The bacterial protein GrpE poses a problem of mixed chemistry. At this site, aliphatic side chains lie among charged and polar ones on a helical surface, next to a strand with backbone groups available for hydrogen bonding. A binder, here a nanobody, must cover nonpolar surface while compensating the polar groups that it strips of water.

Target sequence: MSTFDPQRRQQLLETLAQWVDDLAEAEPSPPGAATDEDTAQAPAPDLFTLLSQLTALTRETQLQGRATNRLHTELTGKMDTMNGQIESLGGQVGGLESVVRKVSDVRREARLEVISEILDVRDRFVRGLEEAQRRLAAIPRWSVRFAQRPVLEALVQGNALACERLDDVLRRFEVREIACLGKPFNPTLMQASEVAQTTEAAPGTVLAVFRAGYTTGDRVLRFADVKVATS

Starting nanobody: QVQLVESGGGLVQPGGSLRLSCAASGQSFNYLPMNWVRQPPGKGLEWVSGIGHNGGTPTYADSVEGRFTIIRDNDKKMVYLQMTSLKTEDTAVYYCARTLSPGSVSDYEGQGTQVTVSS

A model of the two together, with the target as the first chain:
Amino acid sequence: MSTFDPQRRQQLLETLAQWVDDLAEAEPSPPGAATDEDTAQAPAPDLFTLLSQLTALTRETQLQGRATNRLHTELTGKMDTMNGQIESLGGQVGGLESVVRKVSDVRREARLEVISEILDVRDRFVRGLEEAQRRLAAIPRWSVRFAQRPVLEALVQGNALACERLDDVLRRFEVREIACLGKPFNPTLMQASEVAQTTEAAPGTVLAVFRAGYTTGDRVLRFADVKVATS
Amino acid sequence: QVQLVESGGGLVQPGGSLRLSCAASGQSFNYLPMNWVRQPPGKGLEWVSGIGHNGGTPTYADSVEGRFTIIRDNDKKMVYLQMTSLKTEDTAVYYCARTLSPGSVSDYEGQGTQVTVSS
């Protein structure tokens, strides 16, 4: 309150004047002398009691105001600290999410590298299989070379089994061979390196697969290399 | 341990056409050659045609070259023999065979399919 209400000031002066008059009439005897019959009756207020109570109320109000401001400042400071800690934790969570994504990308790239090496190994086994079959076919039906024939047969069977095991591994990695042989040529999956005329296959039919092609999911890892029928 | 089931045989007139089918089950079909062999009445097995695992280098007996075509579909595990210009000499039970090399006449497992060419 920066200004005193003139109407309240007039009322206060009138009240003080009345209290001064009451004090003058009550002057002859202080209340603390003898009071046995006065215990049931509340003492009349005097000017010093009212001023003391007003001073005490004012001081208590000021102390409560200071305590409230101090508590508010402390709470605001603690809330700012907590907000700063929350922002820091949010940044740390974002950093951890970035690391998790990077680890997932590295794992995927490593998986594709391993698959590429498996495909290279499979190609070598397929070539070995084809060589053994060719050599076995070149032996006359009545050849007297018993030791050579069983060895070549074992190599053919062993390589065929190895290729099947590699296909099983590739299937576990969701790598699929492109179905080519006997199918229509599909330039999105296949590359035609030879063409051949035939009387019975429809034009555009795949007659031979020179190198297998592969997909993973909907992505082409490697195009098939094929021979295609023409009219 | 391969199971082979032949089908598509029947009765045709000379000059007619048929397409034989062979369904394979079991391992190694995709990596081994497949052959057609036939057994004419009262005679032994005769090799007809063979095809490598990748479809390359189809081969034929001299008696059927130019008339028969062998095709394989590794995805469906099927081998086909397209026969045209059929002759009475082509009458036989036809068998599908998986072999370790092209041109072998051994190791058939199916009951075969009867082809009869009659005038």

Every structure and binding effect described here is computed, not measured. Residues are numbered sequentially along each chain, without an antibody numbering scheme. All mutations are in the nanobody, and each step is made on and compared with the current lead, initially the starting design.

## Step 1: Positions 101 and 102

In p.Ser101Ala/p.Pro102Leu, the original serine rests against the target's Leu136 and Ala137, while the proline grazes its Gln133 and Ala137. Predicted affinity decreases sharply. No reliable bound arrangement emerges; losing either the hydroxyl or proline's rigidity may unsettle the loop.

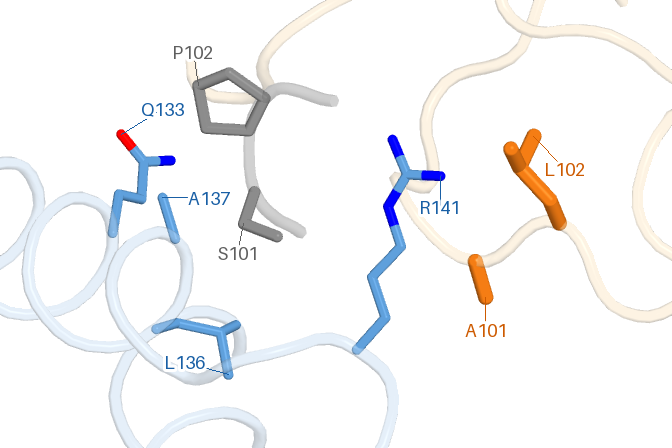
Mutations p.Ser101Ala/p.Pro102Leu overlaid on the lead's pose, with old side chains gray, new ones orange, and target Gln133, Leu136, Ala137 and Arg141 blue. Each close-up shows one of several predicted models, with close polar atoms joined by dashes; the text goes by what most predictions agree on, which may be fewer bonds.

## Step 2: Positions 33 and 103

The pair p.Pro33Lys/p.Gly103Gln replaces a proline touching target Gln133 and a glycine with no lasting contact. A large decrease in predicted affinity follows. The nanobody's placement becomes uncertain, perhaps because both original residues help shape their loops.

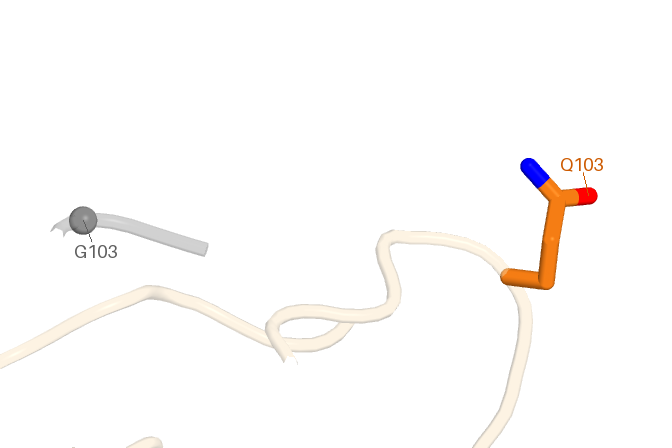
Mutation p.Gly103Gln overlaid on the lead's pose, with no target residue close enough to draw.

## Step 3: Positions 27 and 53

Before p.Gln27Arg/p.His53Arg, the glutamine brushes target Leu161 and Glu164, and the histidine hydrogen-bonds to target Glu130. Predicted affinity decreases. Although both arginines are introduced near acids, the complex is too uncertain to establish any salt bridge.

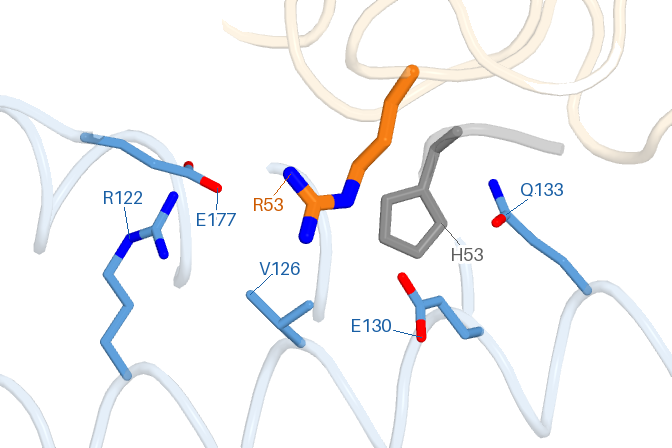
Mutation p.His53Arg beside target Arg122, Val126, Glu130 and Gln133.

## Step 4: Position 100

The mutation p.Leu100Pro removes a leucine nestled against target Glu153, Val156 and Gln157. The result is a decrease in predicted affinity. New contacts cannot be assigned, but proline probably lacks leucine's reach, and it has no backbone NH to donate.

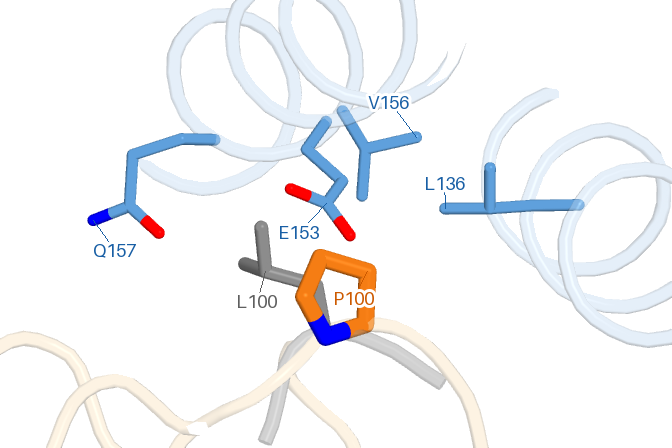
Mutation p.Leu100Pro among target Leu136, Glu153, Val156 and Gln157.

## Step 5: Positions 101 and 102

With p.Ser101Thr/p.Pro102Arg, the serine against target Leu136 and Ala137 changes along with its lightly engaged neighbor. Predicted affinity decreases steeply, leaving no dependable pose. Threonine's branch may crowd the helix, or arginine may disturb the loop.

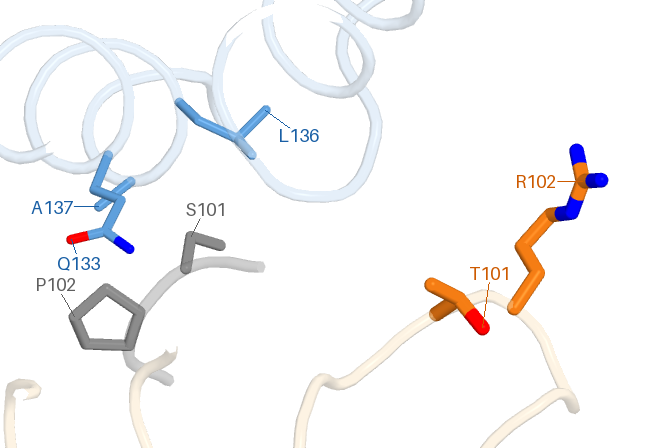
Mutations p.Ser101Thr/p.Pro102Arg overlaid on the lead's pose near target Gln133, Leu136 and Ala137.

## Step 6: Positions 53 and 54

The pair p.His53Tyr/p.Asn54Phe replaces the hydrogen-bond partners of target Glu130 and the target Val209 backbone, respectively. Here predicted affinity decreases. The new geometry is unresolved, though phenylalanine cannot reproduce asparagine's side-chain bond, and two larger rings may fit poorly.

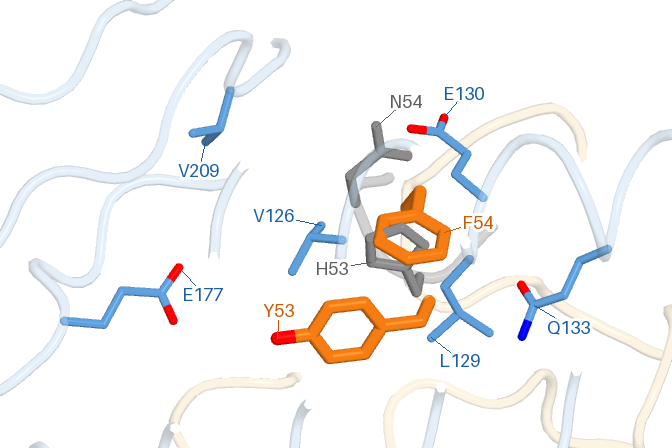
Mutations p.His53Tyr/p.Asn54Phe with target Val126, Glu130, Gln133 and Val209.

## Step 7: Positions 55 and 101

In p.Gly55Asp/p.Ser101Asp, the outgoing glycine skims target Leu181, Leu207 and Ala208, and the serine meets target Leu136 and Ala137. Predicted affinity decreases greatly. No convincing complex results, plausibly because both carboxylates would shed water beside nonpolar groups.

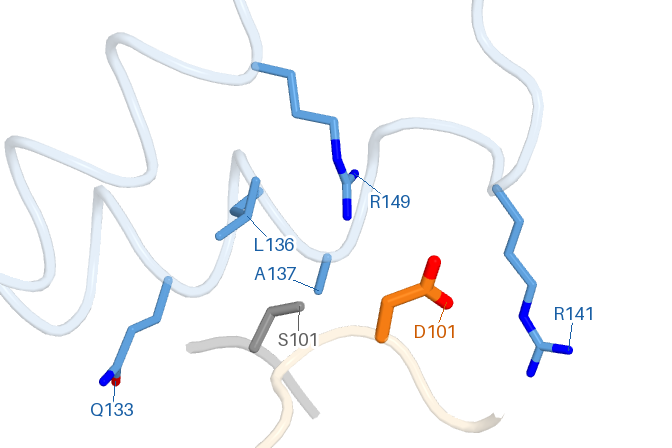
Mutation p.Ser101Asp overlaid on the lead's pose near target Gln133, Leu136 and Ala137.

## Step 8: Positions 55 and 100

The pair p.Gly55Asp/p.Leu100Asp changes the same glycine and the leucine against target Glu153, Val156 and Gln157. The decrease in predicted affinity is large. Contacts are uncertain; repulsion between nanobody Asp100 and target Glu153 is one possible contribution.

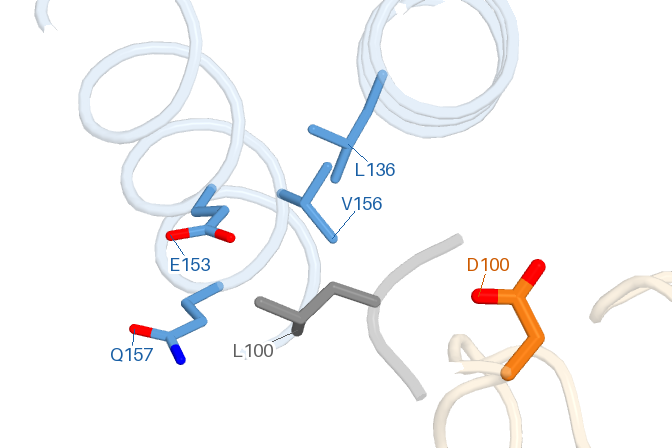
Mutation p.Leu100Asp overlaid on the lead's pose near target Glu153, Val156 and Gln157.

## Step 9: Position 100

Alone, p.Leu100Ala shortens the side chain that reaches target Glu153, Val156 and Gln157. Predicted affinity decreases sharply, and the pose becomes unreliable. Since no charge is added, lost nonpolar bulk is the likely cause; proline's ring may preserve somewhat more of it.

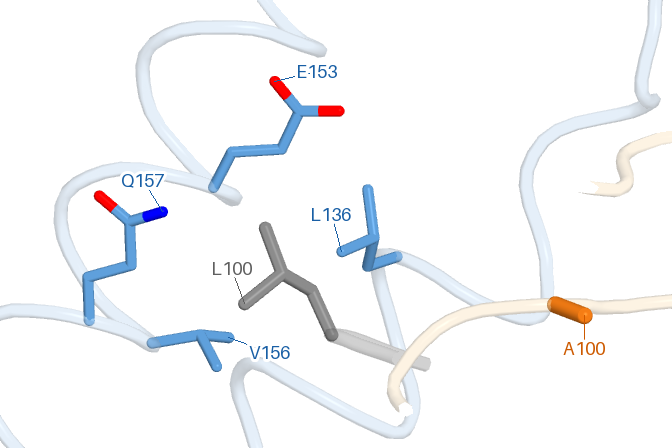
Mutation p.Leu100Ala overlaid on the lead's pose near target Leu136, Glu153, Val156 and Gln157.

## Step 10: Positions 27 and 54

The pair p.Gln27Arg/p.Asn54Ser alters the glutamine bordering target Leu161 and Glu164 and the asparagine bonded to target Val209. This brings a large decrease in predicted affinity. Serine may be too short to reach the strand, although no trustworthy structure separates the two effects.

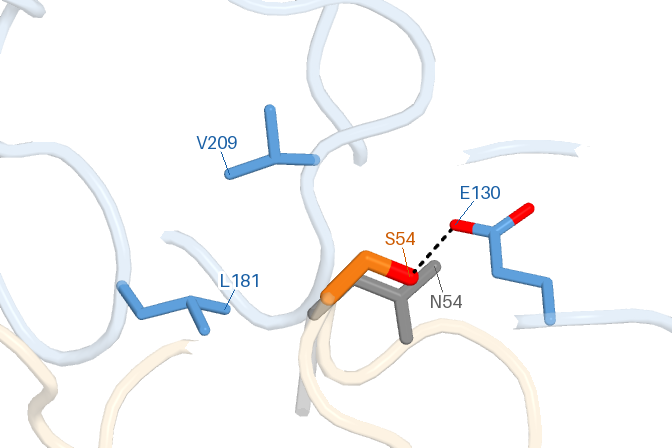
Mutation p.Asn54Ser with target Glu130, Leu181 and Val209.

## Step 11: Positions 31 and 100

In p.Tyr31Phe/p.Leu100Thr, the leucine against target Val156 changes together with a tyrosine that hydrogen-bonds to target Arg122 and Asp167. The tyrosine also lies against target Val126, Leu129, Ala160, Cys163 and Glu164. Predicted affinity decreases greatly, with no clear binding geometry. The missing tyrosine hydroxyl and the smaller, more polar threonine could both contribute.

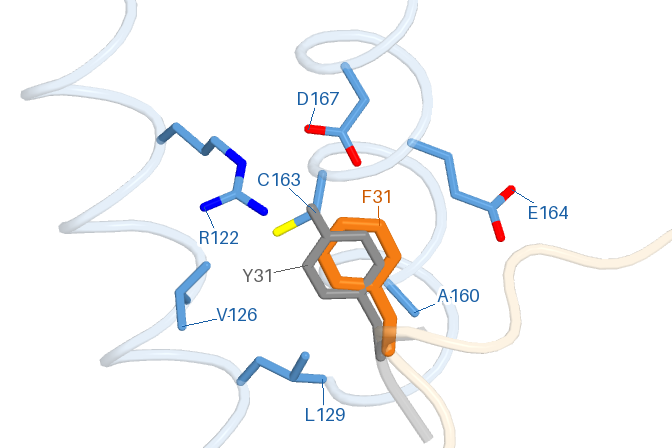
Mutation p.Tyr31Phe overlaid on the lead's pose near target Arg122, Leu129, Ala160 and Asp167.

## Step 12: Position 28

The mutation p.Ser28Leu replaces a serine linked to target Glu164 by a backbone hydrogen bond. Predicted affinity increases, and the variant becomes the current lead. Leucine keeps that bond and settles against target Ala160, Leu161 and Glu164, probably helping by burying more nonpolar surface. Elsewhere, nanobody Pro102 gains contact with target Gln133, while nanobody Leu32 leaves target Ala160.

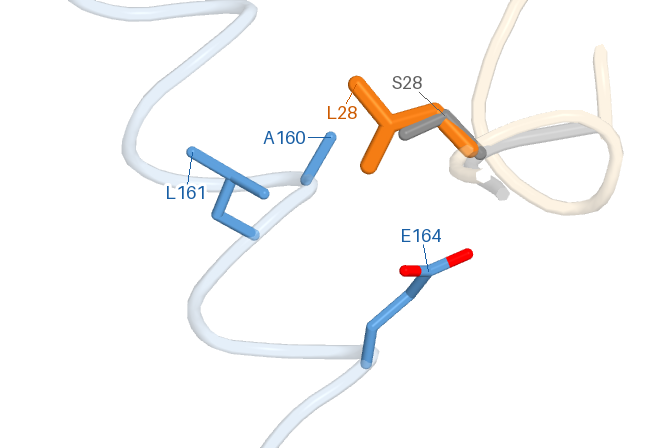
Mutation p.Ser28Leu beside target Ala160, Leu161 and Glu164.

## Step 13: Position 58

In p.Pro58Lys, the original proline has no persistent target partner. Predicted affinity decreases. Lysine finds no partner either, and nanobody Pro102 loses its contact with target Gln133. These small changes do not clearly explain the result.

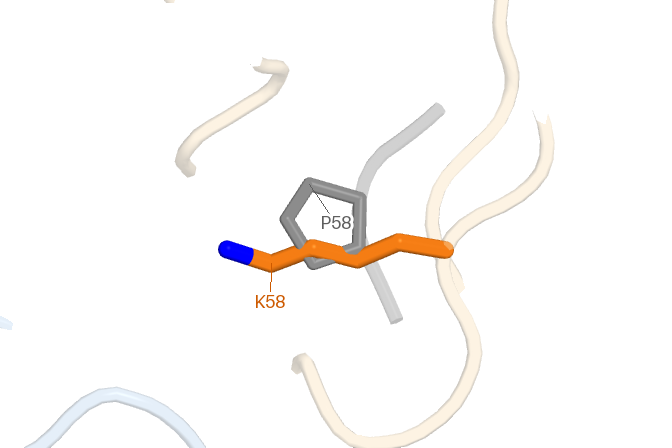
Mutation p.Pro58Lys, with no target residue close enough to draw.

## Step 14: Positions 27 and 105

The pair p.Gln27His/p.Val105Pro replaces the glutamine grazing target Leu161 and Glu164 and a valine without stable contact. Predicted affinity increases greatly, and both mutations join the current lead.

The histidine only brushes target Glu164, and the proline target Arg141 and Arg149. However, nanobody Leu100 gains a backbone hydrogen bond to target Gln133 and packing against target Gln157. Nanobody Ser101 now meets Gln133 in place of nanobody Pro33 and Pro102. The new proline may favor a better-fitting loop shape, but neither mutation is tested alone.

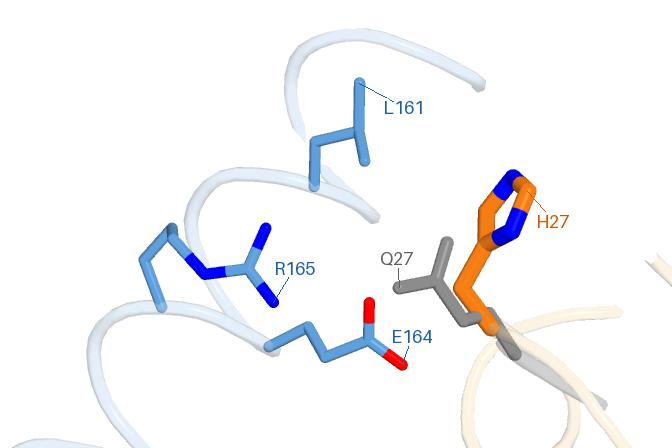
Mutation p.Gln27His near target Leu161, Glu164 and Arg165.

## Step 15: Positions 31 and 56

With p.Tyr31Lys/p.Gly56Met, the tyrosine bridging target Arg122 and Asp167 changes alongside a glycine skimming target Leu207 and Ala208. A steep decrease in predicted affinity results, without a credible pose. Lysine lacks the ring and may repel Arg122, while methionine may crowd the strand.

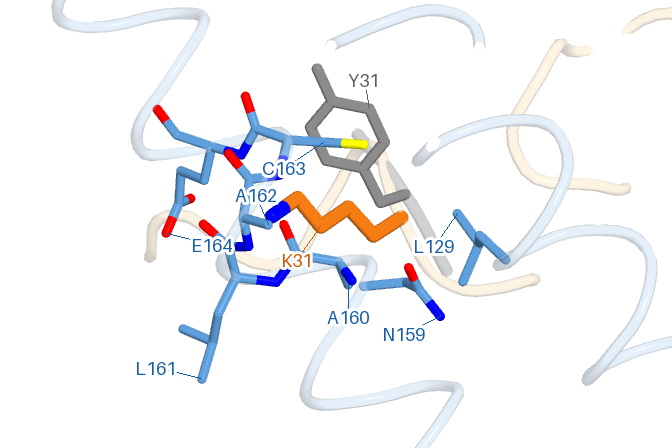
Mutation p.Tyr31Lys overlaid on the lead's pose near target Leu129, Ala160, Cys163 and Glu164.

## Step 16: Positions 58 and 102

The pair p.Pro58Lys/p.Pro102Leu removes two prolines, the first without a steady partner and the second just reaching target Ala137. Predicted affinity increases, so both mutations are carried forward.

Nanobody Lys58 forms a salt bridge with target Glu200, while the leucine remains marginal at Ala137. Nanobody Ser104 loses a hydrogen bond to target Arg149. The salt bridge plausibly helps, yet p.Pro58Lys alone forms none in step 13, and p.Pro102Leu belongs to the unfavorable pair in step 1. Their value appears to depend on the surrounding sequence.

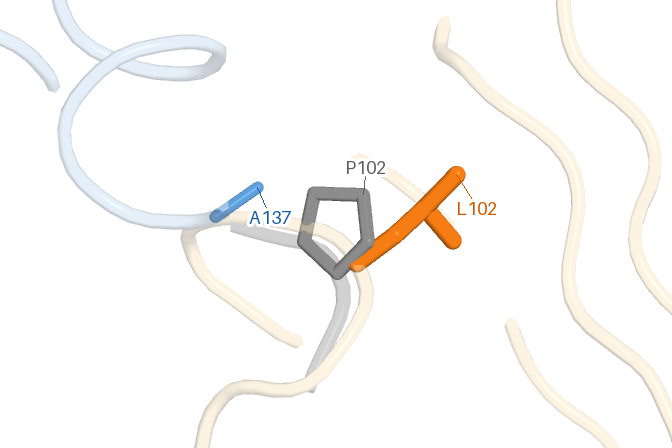
Mutation p.Pro102Leu beside target Ala137.

## Step 17: Positions 54 and 103

Before p.Asn54Asp/p.Gly103Arg, the asparagine bonds to the target Val209 backbone through both main chain and side chain, and the glycine grazes target Arg141. Predicted affinity decreases sharply. The new contacts are indeterminate, but aspartate lacks the amide donor, and arginine may be repelled by Arg141.

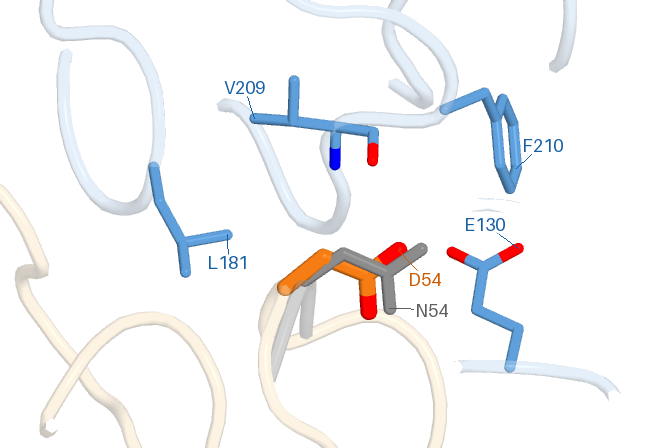
Mutation p.Asn54Asp overlaid on the lead's pose near target Glu130, Leu181, Val209 and Phe210.

## The resulting interface

The best design is the lead from step 16, p.Gln27His/p.Ser28Leu/p.Pro58Lys/p.Pro102Leu/p.Val105Pro. Its interface is confidently modelled, and its predicted affinity is far above that of the start.

Final nanobody: QVQLVESGGGLVQPGGSLRLSCAASGHLFNYLPMNWVRQPPGKGLEWVSGIGHNGGTKTYADSVEGRFTIIRDNDKKMVYLQMTSLKTEDTAVYYCARTLSLGSPSDYEGQGTQVTVSS

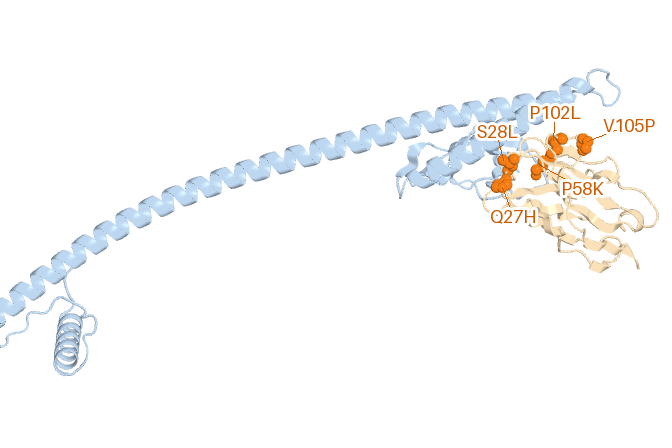
The final complex, with the target pale blue, the nanobody pale orange and side chains that differ from the start as orange spheres.

Against GrpE's helical surface, the predictions favor leucine-sized nonpolar side chains at nanobody positions 28 and 100, covering target Ala160 and Leu161 and target Val156, respectively. Single mutations support both preferences.

Paired mutations suggest, less directly, keeping the nanobody's Tyr31 to bridge target Arg122 and Asp167, its His53 to bond with target Glu130, its Asn54 to engage the target Val209 backbone, and its small Ser101 against target Leu136. Nanobody His27 and Pro105 are favored together, as are Leu102 and a Lys58 that reaches target Glu200 on that background.

The predictions argue against shortening nanobody Leu100 and, more tentatively, against removing hydrogen-bond donors or placing charges beside nonpolar groups or like charges. A nearby acid on the target is not by itself enough to favor a positive side chain.